# Substitutions in a nanobody directed at a ParA family protein

The target was a ParA family chromosome partitioning protein from Cyanobacteriota.

Target sequence: MPVSNTSKKKPRASTKSSSKTAIAPLLVSILNQKGGVGKTTIAVNLSYALAQRGIETILIDGDPNRSTLVGARSIAHSETVPLRVMSETASVGQTGNCRHFFIDTKARPEPLDLEEIVQRSTLILIPSSTKQDELRVTASTVKLLDSVGSKKHRVVLNRVHPNNREETLSSFKSGLREQGIPVFESVIRDYAIYDEAFGRGMSIGQLRGKTAEKAWSDIQQLVEEILNG

Starting nanobody, numbered sequentially along the chain: QVQLQESGGGLVQAGGSLRLSCAASGSISKFYIMGWYRQAPGKLRELVAAITRGGITDYADSVKGRFTISRDNAKNTVYLQMNSLKAEDTAVYYCNAALFGRGKLITYWGQGTQVTVSS

A model of the two together, with the target as the first chain:
């Protein structure tokens, strides 16, 4: 609760979360060596969550299939968030002084891509499920990033069954860390409503209902962890 | 300091070909994206083609199938092969390169090279 709301008058209307604390530049590249791991969904929802806090944010679609542009197509009609969604080419000369970026990279980036991704990123976010075949690919991605000197990559567990117990998840994450896989405490649970949001070109934060609120809570927790750490 | 130098422009008959090149000098930088824009008299500058470091390309609809962009990352050089040229391709062609630095996307432009297609 910021102290500033008590020195003037009671705030009302929409909550003003306009950067009452300066936020350092952020460039999050979202990647994995395997497609279908939820990169686009995470990119759209994280960027919307940051923008909802009043932070000028650009989401760049780096996938040649342009699924991010499609999946975020209705966000530009929202007047409430300072989020712009654009292709790589559209970004040239069009970003102004924006310092907050999410880049949905192509699936299976090549080694030359990784060098530039490491150079440009403040965070490299690697979505992965808990399935063994995906974890093997995720571990390979982590090893490759280690080999090019990255210290800024971290895995987020995605499509986590909503009924998984906290103790079981905590032990699983600890096991991954013992294997040299840096992993966020936050997880993204497996909710079908993500598919509904994608079909509408929207963030889950624009949908209503109890399931949407639970899904949005997962996104907000991850954003807080990114911003604090 | 990054400087971009275009070469390869000139006068060519319709249906002919030209190859533009652009070398970046000054420092060894890993450019996020390099490309070519063009501007005809009385018109706005428009994208012609762009290529990321990893080889993902984008083309204006008007040049697809006729122009090919490529890059040599070791030389920080981008090329535009222009085939089946039309009078409508007459313009000044500008090289462009961009990288992320100090938390923002920083864009560099060349001084331009003239391409004139006679009909």
């Amino acid at each position: 609760m910021p102290v500033s709301n008590t020195s003037k008058k009671k705030p009302r209307a929409s909550t003003k979360s306009s950067s009452k604390t300066a936020i350092a530049p952020l460039l999050v590249s979202i990647l994995n060596q395997k497609g279908g791991v939820g990169k686009t969904t995470i990119a759209v929802n994280l960027s919307y969550a940051l923008a909802q806090r009043g932070i000028e944010t650009i989401l760049i679609d780096g996938d040649p299939n342009r699924s991010t542009l499609v999946g975020a197509r209705s966000i530009a009609h929202s007047e409430t968030v300072p989020l712009r969604v654009m292709s790589e080419t559209a970004s040239v000369g069009q970003t102004g002084n924006c310092r907050h970026f999410f880049i949905d990279t192509k699936a299976r980036p090549e080694p030359l891509d990784l060098e530039e991704i490491v150079q440009r990123s403040t965070l490299i976010l690697i979505p992965s499920s808990t399935k063994q075949d995906e974890l093997r690919v995720t571990a390979s991605t982590v090893k490759l990033l280690d080999s090019v000197g990255s210290k800024k990559h971290r895995v987020v567990l995605n499509r986590v069954h909503p009924n998984n117990r906290e103790e079981t998840l905590s032990s699983f994450k600890s096991g991954l860390r013992e294997q040299g896989i840096p992993v966020f405490e936050s997880v993204i649970r497996d909710y079908a409503i993500y598919d509904e949001a994608f079909g509408r070109g929207m963030s889950i934060g624009q949908l209503r209902g109890k399931t949407a609120e639970k899904a949005w809570s997962d996104i907000q927790q991850l954003v807080e962890e990114i911003l604090n750490g | 300091q990054v400087q971009l130098q275009e070469s390869g422009g000139g006068l060519v008959q319709a249906g002919g070909s030209l190859r533009l090149s652009c070398a970046a000098s000054g420092s060894i930088s890993k450019f996020y994206i390099m490309g070519w824009y063009r501007q005809a008299p009385g018109k706005l500058r428009e994208l012609v083609a762009a290529i990321t470091r990893g080889g993902i390309t984008d083309y204006a609809d008007s040049v697809k199938g006729r122009f090919t962009i490529s890059r040599d990352n070791a030389k920080n050089t981008v090329y535009l092969q222009m085939n089946s040229l039309k009078a409508e391709d007459t313009a000044v062609y500008y090289c462009n390169a961009a990288l992320f630095g100090r938390g923002k996307l920083i864009t560099y432009w060349g001084q331009g090279t003239q391409v004139t297609v006679s009909s």

Every structure and effect on binding described here came from computation, not experiment.

## G101→D and R102→N

In the binder's CDR3, G101 had no stable contact, while R102 made a backbone hydrogen bond to target R99. G101→D with R102→N was predicted to make the binder tighter than the starting design, and this variant became the incumbent. The pose shifted, and N102 paired its backbone with those of target Q119 and R120, which D101 only grazed. This pairing plausibly helped, although neither substitution was isolated.

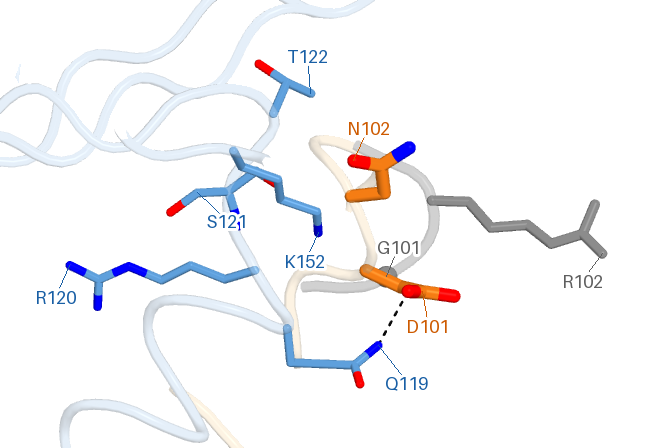
G101→D and R102→N near target Q119 and R120, with old side chains gray, new ones orange and target residues blue. Here and below, any dashes link polar atoms that lie close in one sampled model; the description keeps to bonds found in a majority of the models.

## K30→Y and I33→S

In CDR1, K30 grazed target E116, and I33 rested against target T89 and V92. Versus the incumbent, the K30→Y, I33→S variant was predicted to be the weaker binder. Y30 gained hydrogen bonds to target E115 and Q119, but S33 scarcely reached target V92, and framework Y37 and L47 lost it. This broad retreat from V92 may have outweighed the gains.

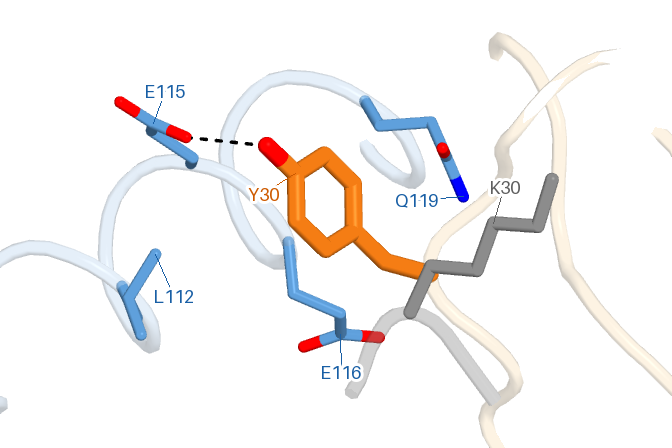
K30→Y beside target E115, E116 and Q119.

## F100→Y, D101→E and L105→M

Binder F100 lay against target L27, F101 and R120, while its CDR3 neighbours D101 and L105 made only glancing contacts. Here F100→Y, D101→E and L105→M sharply lowered predicted binding. In a shifted pose, Y100 exchanged target F101 for I103, E101 had no partner, and M105 met target S91 and T95. A hydroxyl among nonpolar side chains was one possible cost.

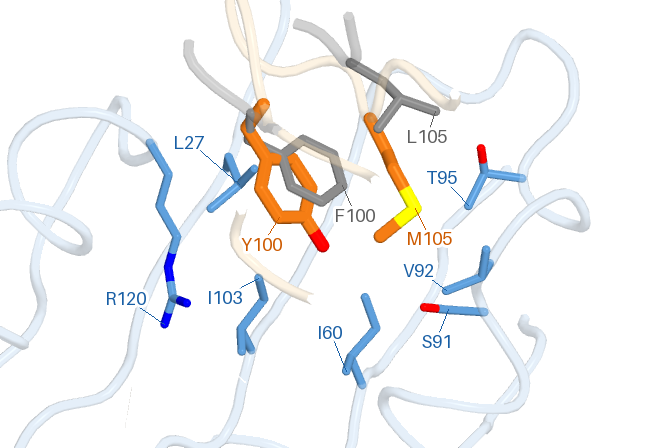
F100→Y and L105→M with target L27, S91, T95 and I103.

## Y32→H and F100→W

Y32 in CDR1 touched target E88 and hydrogen-bonded to target S91, while binder F100 occupied the nonpolar patch. Carrying Y32→H and F100→W, the binder was expected to be weaker than the incumbent. H32 bonded to target E88 instead, W100 added target I60, and binder L47 lost target V92. These contacts did not clearly explain the decline.

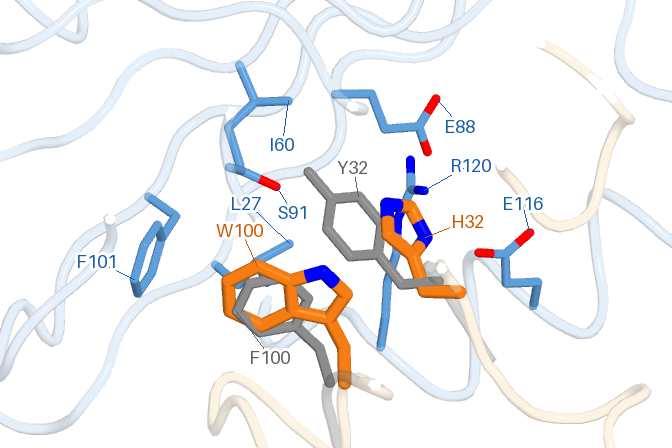
Y32→H and F100→W with target L27, I60, E88 and F101.

## N102→G and G103→F

Binder N102 and G103 both paired with the backbone of target R120, and N102 also with that of target Q119. N102→G with G103→F made the modelled binder far looser than the incumbent. The pairing vanished as the pose shifted, and F103 settled on target P25 and T122. Glycine at 103 may have allowed a loop shape that a bulky residue could not.

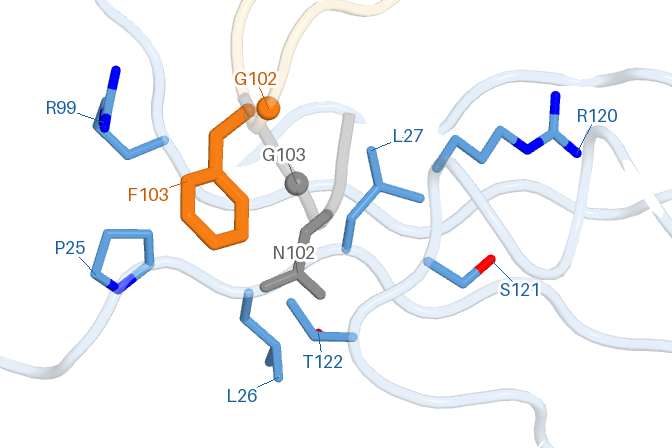
N102→G and G103→F near target P25, R120 and T122.

## I56→L and F100→E

I56 in CDR2 brushed target R66 and T89, whereas binder F100 pressed against target L27, F101 and R120. Against the incumbent, the I56→L, F100→E variant was predicted to be much the weaker binder. No reliable pose emerged, so its contacts were unknown. Placing a carboxylate in a largely hydrophobic site seemed the likelier cause.

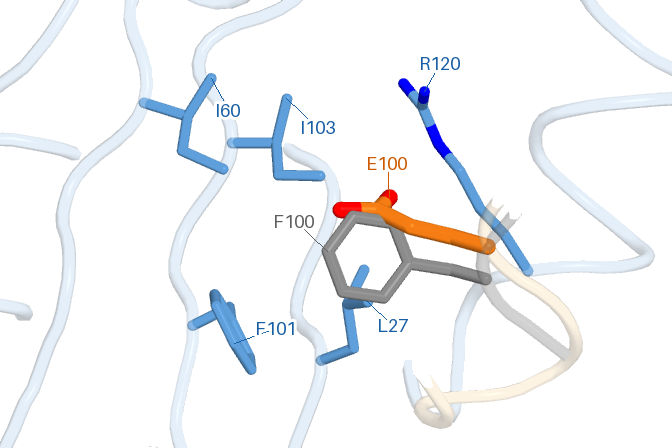
F100→E with target L27, I60, F101 and I103.

## K30→D, Y32→M and D101→Q

Binder Y32 engaged target E88 and S91, while binder K30 and D101 only skimmed the surface. Together, K30→D, Y32→M and D101→Q lowered computed binding. The pose shifted, D30 and M32 made faint contacts, Q101 made none, and binder R53 lost its salt bridge to target D113. Removing the aromatic ring may have unsettled the interface.

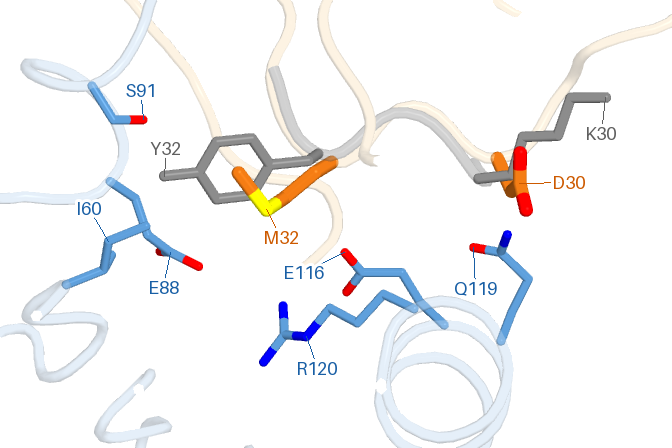
K30→D and Y32→M near target E88, S91, E116 and Q119.

## G54→R, A98→L and T107→E

G54 in CDR2 and A98 and T107 in CDR3 all lacked stable contacts. With G54→R, A98→L and T107→E, the binder was predicted to be about as strong as the incumbent, which was retained. R54 formed a salt bridge with target D113 but approached the like-charged target K106, effects that perhaps cancelled. L98 only brushed target S91 and V92, and E107 found no partner.

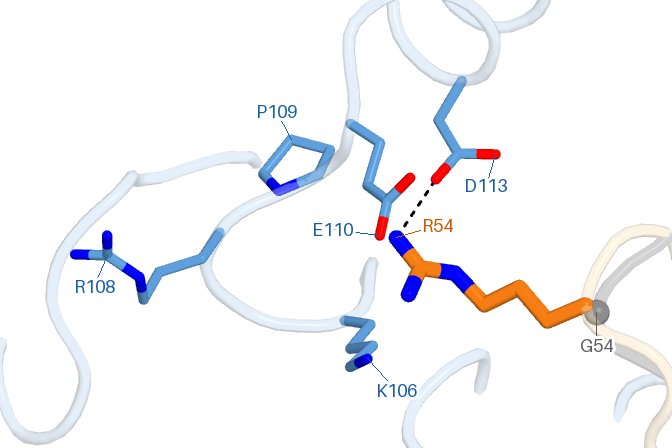
G54→R near target K106 and D113.

## F100→Y, G103→W and K104→N

Binder F100 occupied the nonpolar patch, G103 paired with target R120, and K104 touched target P25. F100→Y, G103→W and K104→N were predicted to make the binder far looser than the incumbent. In the shifted pose, Y100 kept only target R120, W103 lay on target P25 and L27, and N104 disengaged. Bulk at 103 again cost its backbone bond and may have displaced the ring at 100.

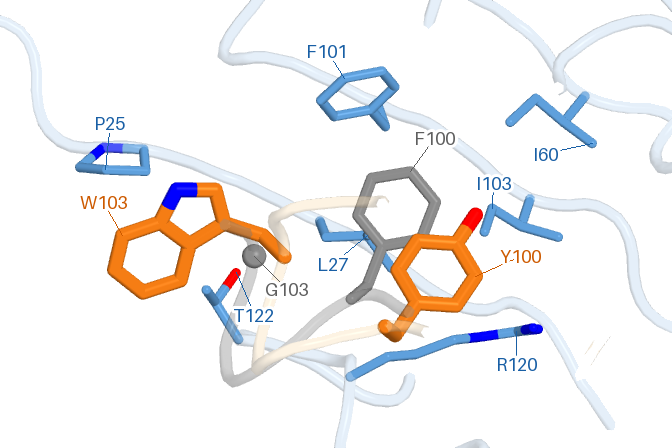
F100→Y and G103→W with target P25, L27 and R120.

## Y32→F, R53→K and N102→L

Binder Y32 bonded to target S91, R53 in CDR2 bridged to target D113, and N102 paired with target Q119 and R120. Versus the incumbent, the Y32→F, R53→K, N102→L variant was computed to be far weaker. The pose moved, with F32 against target I60, E88 and R120, K53 against target L112 and E116, and L102 hardly engaged. Losing both the salt bridge and the CDR3 backbone pairing probably contributed.

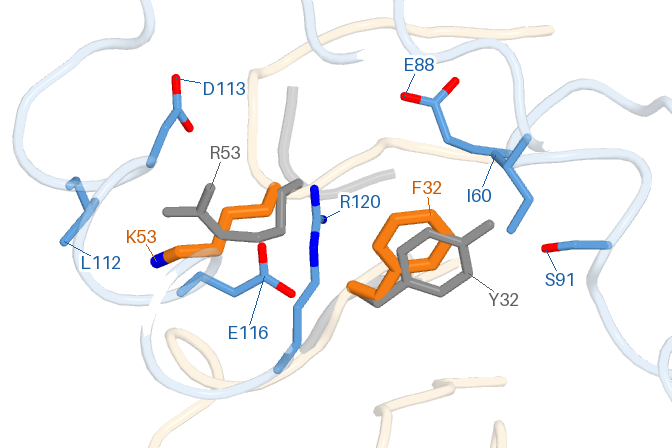
Y32→F and R53→K with target I60, E88, D113 and E116.

## A98→L and L105→A

In CDR3, A98 had no stable contact and L105 grazed target T95. Here A98→L with L105→A raised predicted binding, and both were carried forward. L98 nestled against target S91 and T95, and A105 against target F101. Since L98 had made only faint contact in the earlier design retaining L105, shrinking residue 105 may have given it room to settle.

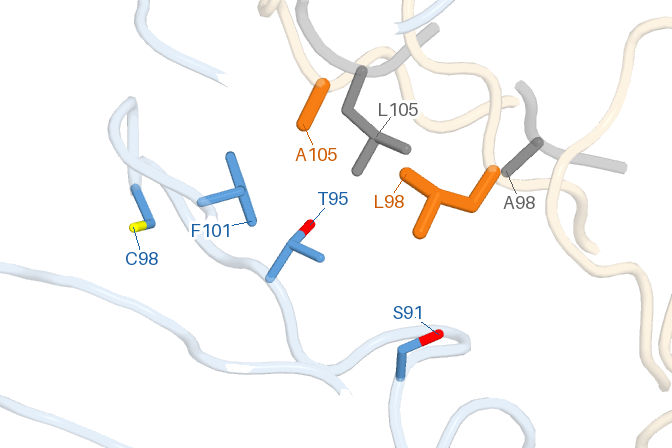
A98→L and L105→A beside target S91, T95 and F101.

## I33→A, G54→R and T107→E

Binder I33 lay on target T89 and V92, G54 grazed target K106, and T107 grazed target T95. Carrying I33→A, G54→R and T107→E, the binder was predicted to be stronger than the incumbent, and replaced it. A33 made little contact, and R54 sat near the positive target K106. E107 hydrogen-bonded to the backbone of target G93, Q94 and T95. Loop amides suit a carboxylate, making this a plausible source of the gain. E107 had found no partner earlier, so its fit probably depended on the accompanying substitutions.

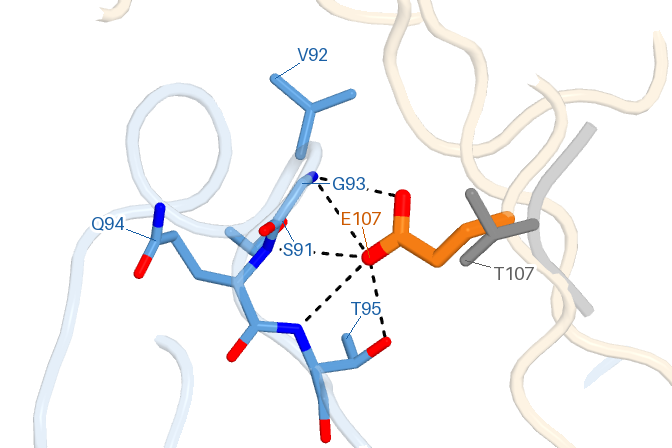
T107→E beside target G93, Q94 and T95.

## Y32→F and E107→Q

Binder Y32 now contacted target I60, I103 and R120 and hydrogen-bonded to target E88, while E107 held the target's G93–T95 loop. Y32→F with E107→Q left the modelled binder neither tighter nor looser, and the incumbent stayed. F32 kept the packing, and Q107 bonded to target S91, G93 and T95. Neither the hydroxyl at 32 nor the charge at 107 appeared essential.

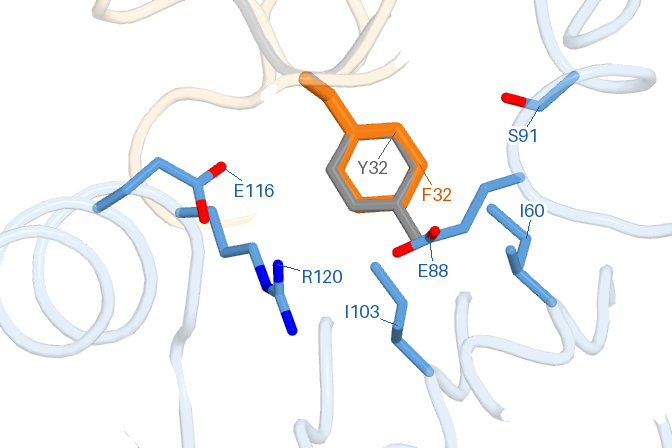
Y32→F among target I60, E88, I103 and R120.

## N96→M and A97→M

At the base of CDR3, N96 touched target V92 and bonded to the backbone of target G93, while A97 grazed V92. The N96→M, A97→M variant was predicted to bind about as well as the incumbent and was not adopted. M96 lay against both target residues, and M97 had no stable contact. Packing may have compensated for the lost hydrogen bond.

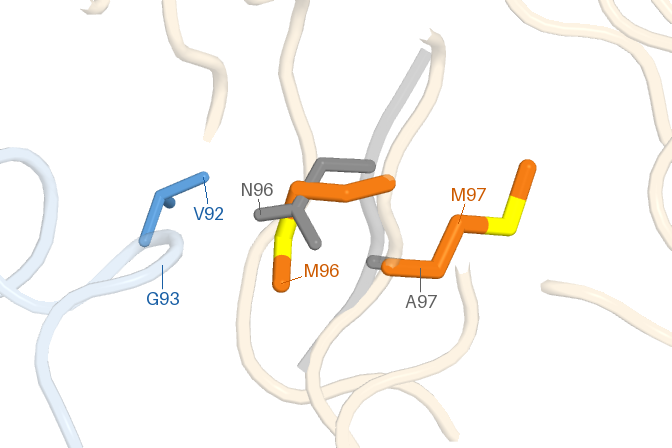
N96→M and A97→M near target V92 and G93.

## D101→E and E107→W

Binder D101 skimmed target Q119 and R120, and E107 bonded to the backbone of the target's G93–T95 loop. Here D101→E with E107→W lowered predicted binding. E101 remained peripheral. W107 covered target V92, G93 and T95 and kept a bond to T95, but the backbone bonds disappeared, and binder L98 lost target V92 and T95. Aromatic bulk apparently could not replace the polar network.

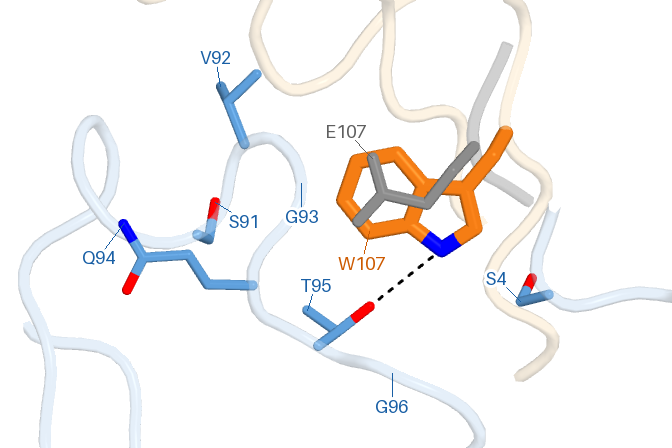
E107→W beside target V92, G93 and T95.

## What the target wants from a binder

The best design combined I33→A, G54→R, A98→L, G101→D, R102→N, L105→A and T107→E. It was predicted to bind far better than the starting nanobody, through a confidently modelled interface.

Final sequence: QVQLQESGGGLVQAGGSLRLSCAASGSISKFYAMGWYRQAPGKLRELVAAITRRGITDYADSVKGRFTISRDNAKNTVYLQMNSLKAEDTAVYYCNALLFDNGKAIEYWGQGTQVTVSS

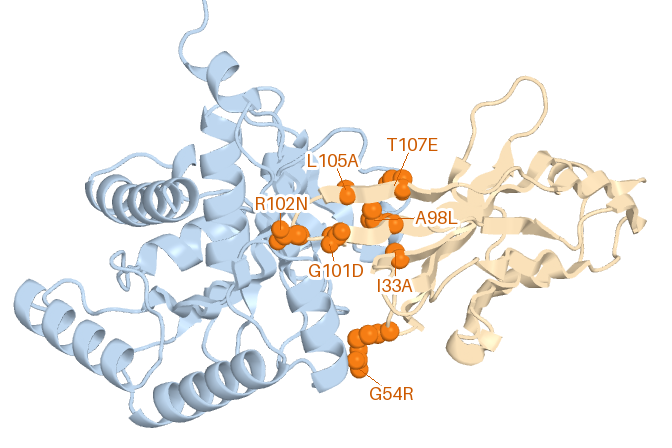
The final complex, with the target pale blue, the binder pale orange and substituted side chains as orange spheres.

The predictions favored phenylalanine at binder position 100, against target L27, I60, F101 and I103, supported by tyrosine or phenylalanine at 32. They favored binder N102 and G103 for backbone pairing around target R120, and R53 for its salt bridge to target D113. Along target S91–T95, the preferred binder combination was leucine at 98, a small residue at 105, and glutamate or glutamine at 107. Binder positions 96 and 97 tolerated methionine.

The predictions argued against replacing binder F100 with tyrosine, tryptophan or glutamate, putting histidine or methionine at 32, disturbing N102, or placing large aromatics at 103 or 107. Because every design changed several residues together, these preferences remained inferences from combinations.